Scientist: The target is a bacterial type II toxin-antitoxin mRNA interferase toxin of the RelE/StbE family, with this sequence: MIIHVHRRFKKRYVKLSPFLREKIDRVIMLFEQTPFAPSLCNHALVGALKDKRAISVTSDIRIIYEMEGEHAVVLFLDVGRHGQVYK

The starting minibinder is: SLTRKERHKQIFEFAKEVVDHYGDHVRSGEVSEEEALRVLRKSAAEVARTMSPEDQRYLAKILKILVDDFLAQLALANQ

Structure prediction before any mutation:
Amino acid sequence: MIIHVHRRFKKRYVKLSPFLREKIDRVIMLFEQTPFAPSLCNHALVGALKDKRAISVTSDIRIIYEMEGEHAVVLFLDVGRHGQVYK
Amino acid sequence: SLTRKERHKQIFEFAKEVVDHYGDHVRSGEVSEEEALRVLRKSAAEVARTMSPEDQRYLAKILKILVDDFLAQLALANQ
Repeated sequence: MIIHVHRRFKKRYVKLSPFLREKIDRVIMLFEQTPFAPSLCNHALVGALKDKRAISVTSDIRIIYEMEGEHAVVLFLDVGRHGQVYK
Repeated sequence: SLTRKERHKQIFEFAKEVVDHYGDHVRSGEVSEEEALRVLRKSAAEVARTMSPEDQRYLAKILKILVDDFLAQLALANQ
């Protein structure tokens, strides 16, 4: 798996608390090993975010990403509150 | 190692997340019920491959309950 990080993801990540950044790092580590682990709540998005995917960090925080070749290449697009990133 | 209770909690949270997400887009008219169900089944199948047969049966049960409830509520709202 090759991981790229979009500028928007970086910008929002650095503004999050140290606690949330640590949780995000742990979620990304799990994602690298088992992208469909049930705790990640990984699912395809629809509508405006068609062809993108989401995973859960907390009950409210999500990572939005896209992939090629069945997770051969992954681009982390965005991170933030559920209502913020799904719009 | 997760207990059965912990695994089933994670499965319920996954099912609720995907039904809520696709349901919101059906209510808004952004996607059809048929398209939403197709994408839901695909997402569920991807995660189900990581599960035991027992956990897969639990996922199927919870998804049926949540989807049936969503469709019933949508039908009432449209009457």

Colleague: Every structure and outcome we discuss is computed by a prediction model rather than measured.

Scientist: The first design changes the binder from E to R at position 13, H to T at 25, E to D at 30 and S to R at 43. E13 grazes target C41, and H25 rests on target V46. E30 and S43 touch target G47 and H43, and hydrogen-bond to the target backbone at A48 and A44, respectively. Is the set positive, negative or null for affinity?

Colleague: Strongly negative, by prediction, so the start remains our baseline. No reliable bound arrangement emerges. Arginine may be too large for the serine's place, but any of the mutations could be responsible.

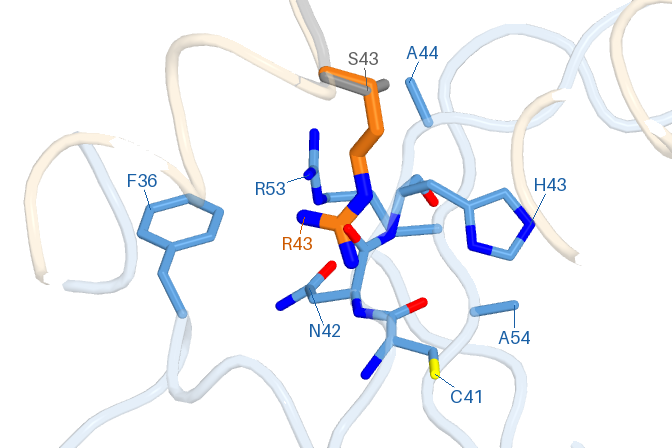
S to R at position 43, overlaid on the earlier pose near target N42, H43 and A44, with the old side chain gray, the new one orange and target residues blue. In every panel, a dashed line is a polar contact in that particular model; the description keeps to bonds found in a majority of the models.

Scientist: Next is E to V at position 17, in the binder's first helix. The glutamate touches target C41 and H43, forms a salt bridge with R62 and hydrogen-bonds to Y86. Does binding go up, down or stay flat?

Colleague: Predicted binding goes far up, and this becomes the baseline. Valine keeps only the C41 contact, while binder H21 gains a hydrogen bond to the backbone of target V46. Perhaps the glutamate's polar bonds don't repay the cost of shedding water, and a compact nonpolar group suits the spot better.

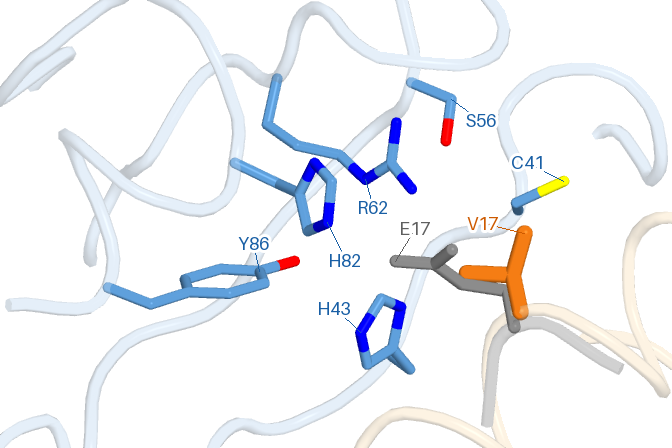
E to V at position 17, with target C41, H43, R62 and Y86.

Scientist: Binder K61, in the third helix, has no lasting contact with the target. Can I order K to E at position 61 without worrying about losing binding?

Colleague: Yes, binding is predicted to improve, and we carry the mutation forward. The glutamate makes no lasting contact either, so contacts don't explain the gain. Overall charge could play a part.

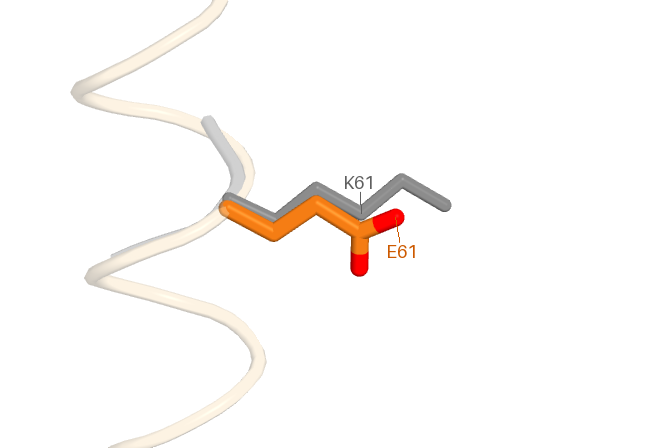
K to E at position 61, with no target residue close enough to draw.

Scientist: In the binder's second helix, E46 lies against target F36 and forms a salt bridge with target R53. Would one anticipate weaker binding than the baseline from E to Y at position 46?

Colleague: Yes, much weaker binding is predicted. Tyrosine still meets F36, and binder V47 now does too, but the salt bridge is gone. A neutral ring apparently cannot replace a negative charge beside that arginine.

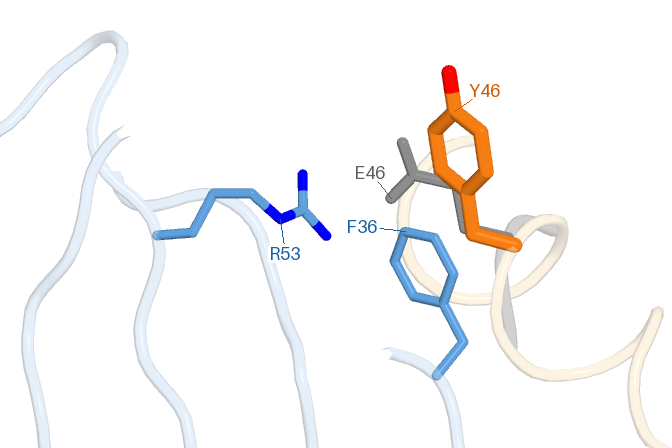
E to Y at position 46, with target F36 and R53.

Scientist: Binder Q10, in the first helix, touches target S39. Should I expect Q to H at position 10 to boost binding?

Colleague: No, expect essentially no change, so we keep glutamine. Histidine reaches target P38 as well as S39. This end of the interface seems to accept either polar side chain without rewarding the added contact.

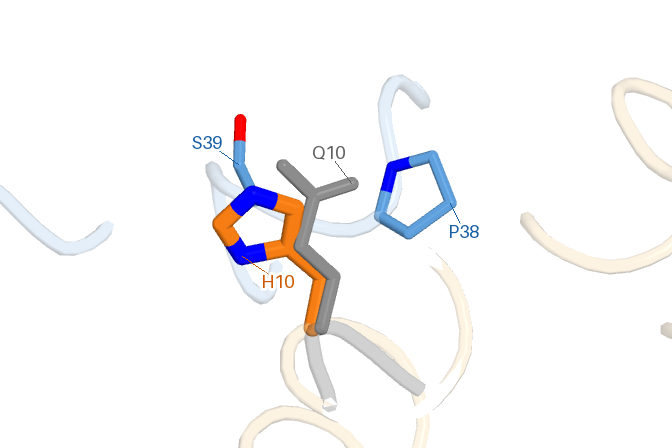
Q to H at position 10, with target P38 and S39.

Scientist: Binder M51, in the loop after the second helix, sits against target P38. How would you rate M to W at position 51 for affinity?

Colleague: Very negative, the prediction says. Tryptophan keeps P38 and hydrogen-bonds to the backbone of target F36, but its neighbors rearrange. Binder Q10 and I11 pick up P38, and binder V47 shifts from P38 to F36. Binder S43 stops packing against target H43, and binder T50 loses F36. The bulky ring probably disturbs a fit that flexible methionine allows.

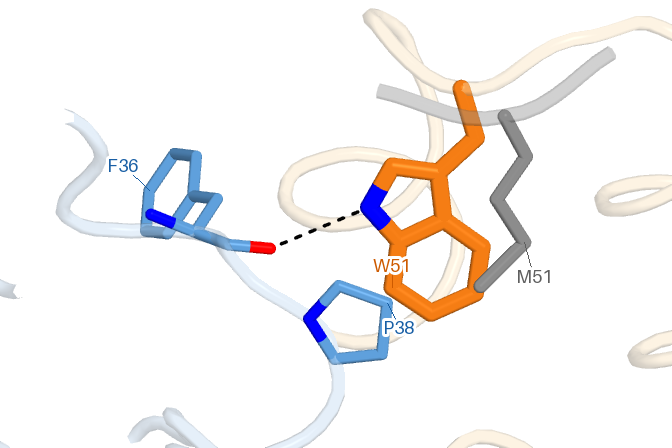
M to W at position 51, with target F36 and P38.

Scientist: Now take S to T at position 43. This second-helix serine touches target H43 and hydrogen-bonds to the backbone of target A44. Up, down or flat?

Colleague: Flat in the prediction, so the baseline stands. Threonine keeps the H43 contact without the hydrogen bond. That bond looks dispensable, at least when another small side chain fills the space.

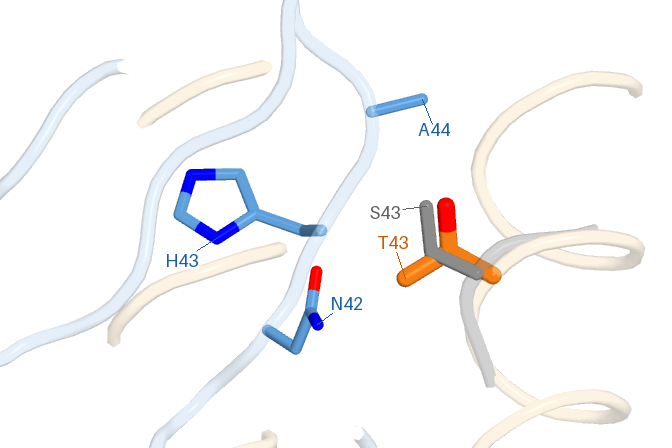
S to T at position 43, with target N42, H43 and A44.

Scientist: Can I order E to W at position 46 without risking binding? It replaces the binder glutamate that touches target F36 and pairs with R53.

Colleague: No, predicted binding drops, though less than with tyrosine. Tryptophan also retains F36 and forfeits the salt bridge, which again suggests that aromatic packing can't make up for the charge pair.

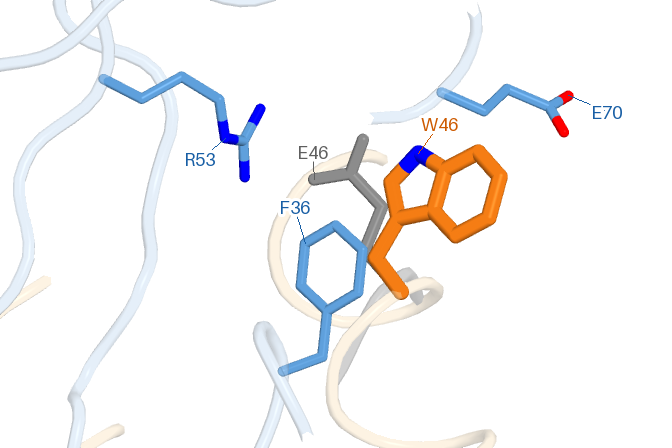
E to W at position 46, with target F36, R53 and E70.

Scientist: Another design combines E to R at position 13, F to M at 14, E to K at 30 and S to D at 43. In the baseline, binder F14 packs against target C41, which E13 only brushes. Binder E30 skims target G47 and A48, and binder S43 contacts target H43 and the A44 backbone. Would one anticipate weaker binding?

Colleague: Yes, far weaker binding is predicted, with no dependable pose from which to read contacts. Like the first design, it puts arginine at 13, alters 30 and places a charge at 43, but neither design separates those effects.

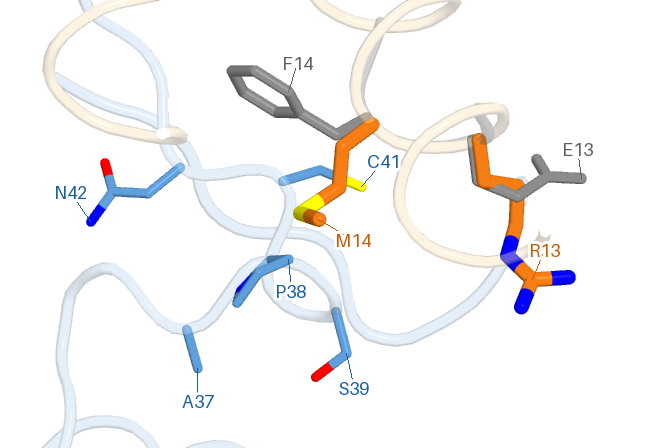
F to M at position 14 and E to R at position 13, overlaid on the earlier pose near target P38, S39 and C41.

Scientist: Binder Y22, in the first helix, leans on target V46 and hydrogen-bonds to the backbone of target A44. Should I expect a boost from Y to I at position 22?

Colleague: No, expect similar binding, and tyrosine stays. Isoleucine loses the hydrogen bond and hardly reaches V46. Binder H21 now packs against V46, which may compensate.

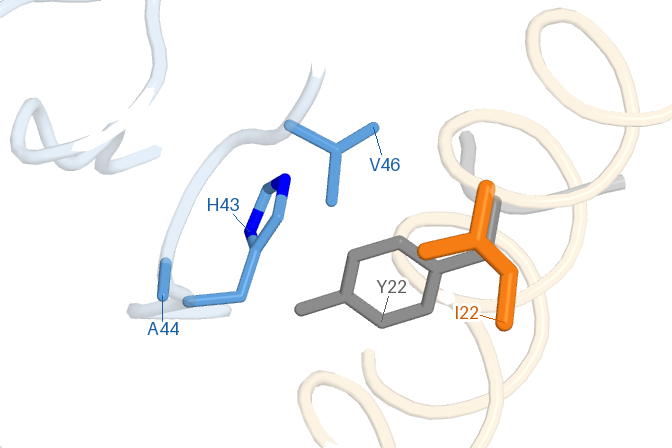
Y to I at position 22, with target H43, A44 and V46.

Scientist: Binder V17 touches just target C41. With E61 now in place, is V to E at position 17 positive, negative or null?

Colleague: Most likely negative, as modelled, so we keep valine. Glutamate recovers its contact with target H43, its salt bridge to R62 and its hydrogen bond to Y86, while binder H21 loses its packing against Y86. Both directions of the swap favor valine, so a richer set of bonds need not mean a better fit.

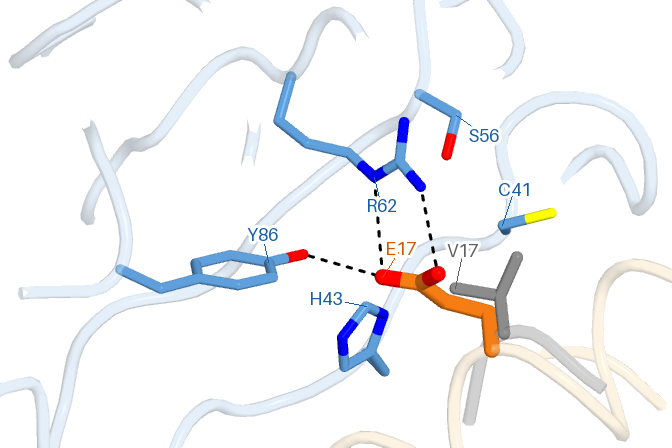
V to E at position 17, with target C41, H43, R62 and Y86.

Scientist: Consider H to D at position 21, S to T at 43, V to T at 47 and T to V at 50. Binder H21 touches target H43, L45 and Y86, and binder S43 meets target H43 and the A44 backbone. Binder V47 rests on target P38, and T50 on target F36. Which way does binding move?

Colleague: Up, in the prediction, and the whole set enters the baseline. D21 hydrogen-bonds to target H43 and still touches Y86. T43, T47 and V50 pack against target H43, P38 and F36, respectively, and binder Y22 gains contact with H43. Aspartate may be a good partner for that histidine, and valine a better match for the phenylalanine ring. We can't assign the credit, though threonine at 43 made no difference alone.

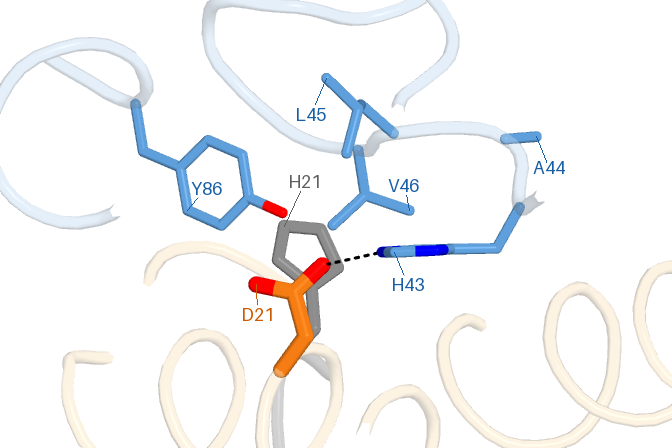
H to D at position 21, with target H43, L45 and Y86.

Scientist: Can I safely order D to E at position 21? The binder's aspartate hydrogen-bonds to target H43 and touches Y86.

Colleague: Yes, predicted binding holds steady, and aspartate stays. Glutamate keeps both interactions and adds a hydrogen bond to target Y86 and a salt bridge with target R62. The cost of ordering and desolvating the longer side chain might cancel those additions.

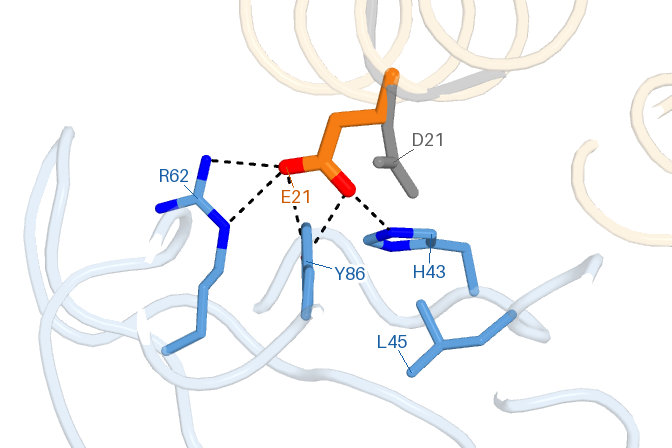
D to E at position 21, with target H43, R62 and Y86.

Scientist: Binder L76, in the third helix, makes no persistent target contact. Would one anticipate L to A at position 76 to bind less well?

Colleague: No, the prediction is comparable binding, leaving the baseline unchanged. Alanine also stays clear of the target, so the trimmed atoms presumably contribute little to the interface.

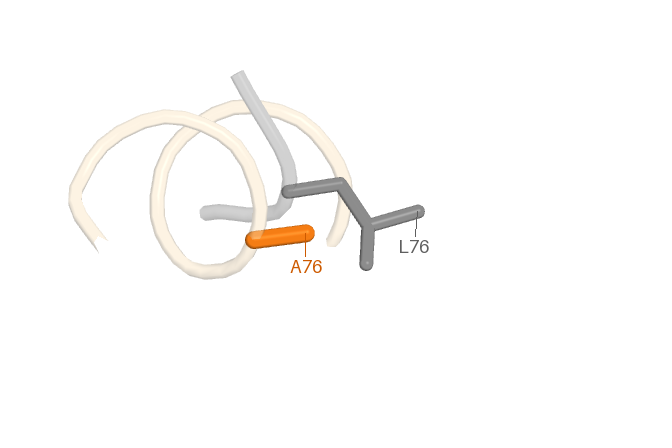
L to A at position 76, with no target residue near enough to show.

Scientist: Should I expect F to M at position 14 to boost binding on its own? The binder's phenylalanine lies against target C41.

Colleague: No, expect a decline. Methionine touches target P38 as well as C41, but a rigid, flat ring may cover this spot better than a flexible chain.

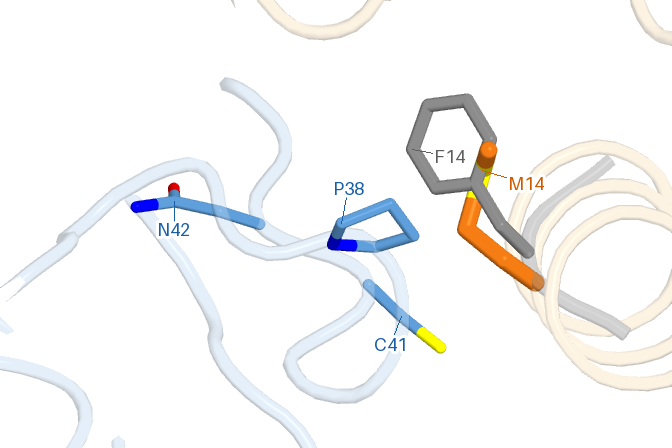
F to M at position 14, with target P38, C41 and N42.

Scientist: Binder Y22 now touches target H43 and V46 and hydrogen-bonds to the A44 backbone. How do you rate Y to V at position 22?

Colleague: Negative for predicted affinity. Valine gives up V46 and the hydrogen bond and scarcely reaches H43. Binder D21 gains a salt bridge with target R62, and binder V39 meets target A44, without rescuing it. Isoleucine was tolerated, so the hydrogen bond alone is an unlikely explanation. Valine may be too small, or binder H21, since replaced, may have covered for isoleucine.

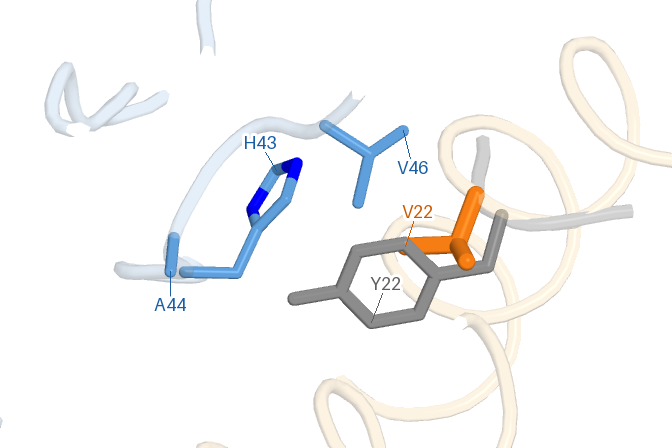
Y to V at position 22, with target H43, A44 and V46.

Scientist: And E to R at position 46, where the binder's glutamate touches target F36 and pairs with R53: up, down or flat?

Colleague: Down, by prediction, so glutamate stays. Arginine keeps the F36 contact but brings a positive charge close to R53. Repulsion may contribute, though the feature it shares with tyrosine and tryptophan is the missing salt bridge.

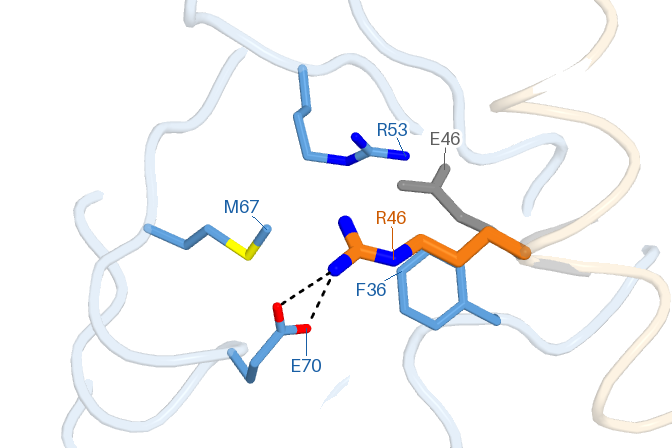
E to R at position 46, with target F36, R53 and E70.

Scientist: Which design comes out best overall?

Colleague: The one carrying V17, D21, T43, T47, V50 and E61. It has a confidently modelled interface and is predicted to bind far better than the start. Its sequence is: SLTRKERHKQIFEFAKVVVDDYGDHVRSGEVSEEEALRVLRKTAAETARVMSPEDQRYLAEILKILVDDFLAQLALANQ

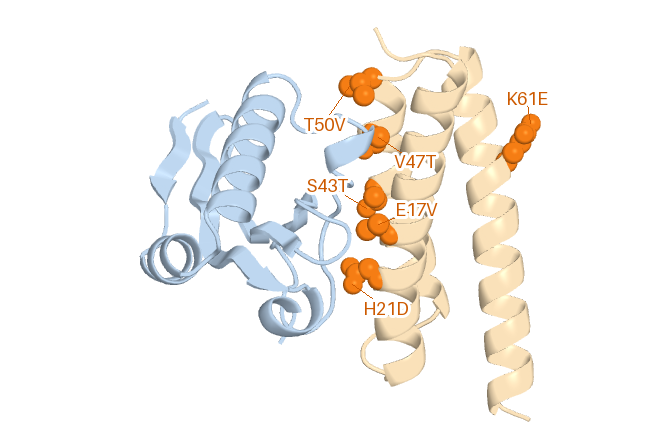
The final complex, with the target pale blue, the binder pale orange and side chains that differ from the start as orange spheres.

Scientist: What does this target want from a binder?

Colleague: The predictions favor two helices lying along the target's stretch from F36 to A48. On the first, they prefer aromatic F14 and small, nonpolar V17 against target C41. Either acid serves at binder position 21, beside target H43 and Y86. Binder Y22 spans target H43 to V46, with isoleucine tolerated in an earlier background. Binder V18 also meets target H43, and H25, V31 and V39 surround target V46, though none was varied alone.

On the second helix, the predictions favor glutamate at binder position 46 to pair with target R53, and accept serine or threonine at 43. Binder T47 and flexible M51 cover target P38, and V50 covers F36, although T47 and V50 were only tried within a group. Away from the interface, binder E61 is favored for reasons the contacts don't reveal.

The predictions argue against glutamate at binder position 17, methionine at 14, valine at 22, tryptophan at 51, and aromatic or positive residues at 46. Combined changes at 13, 30 and 43 also call for caution. Throughout, added contacts alone are a poor guide to better predicted binding.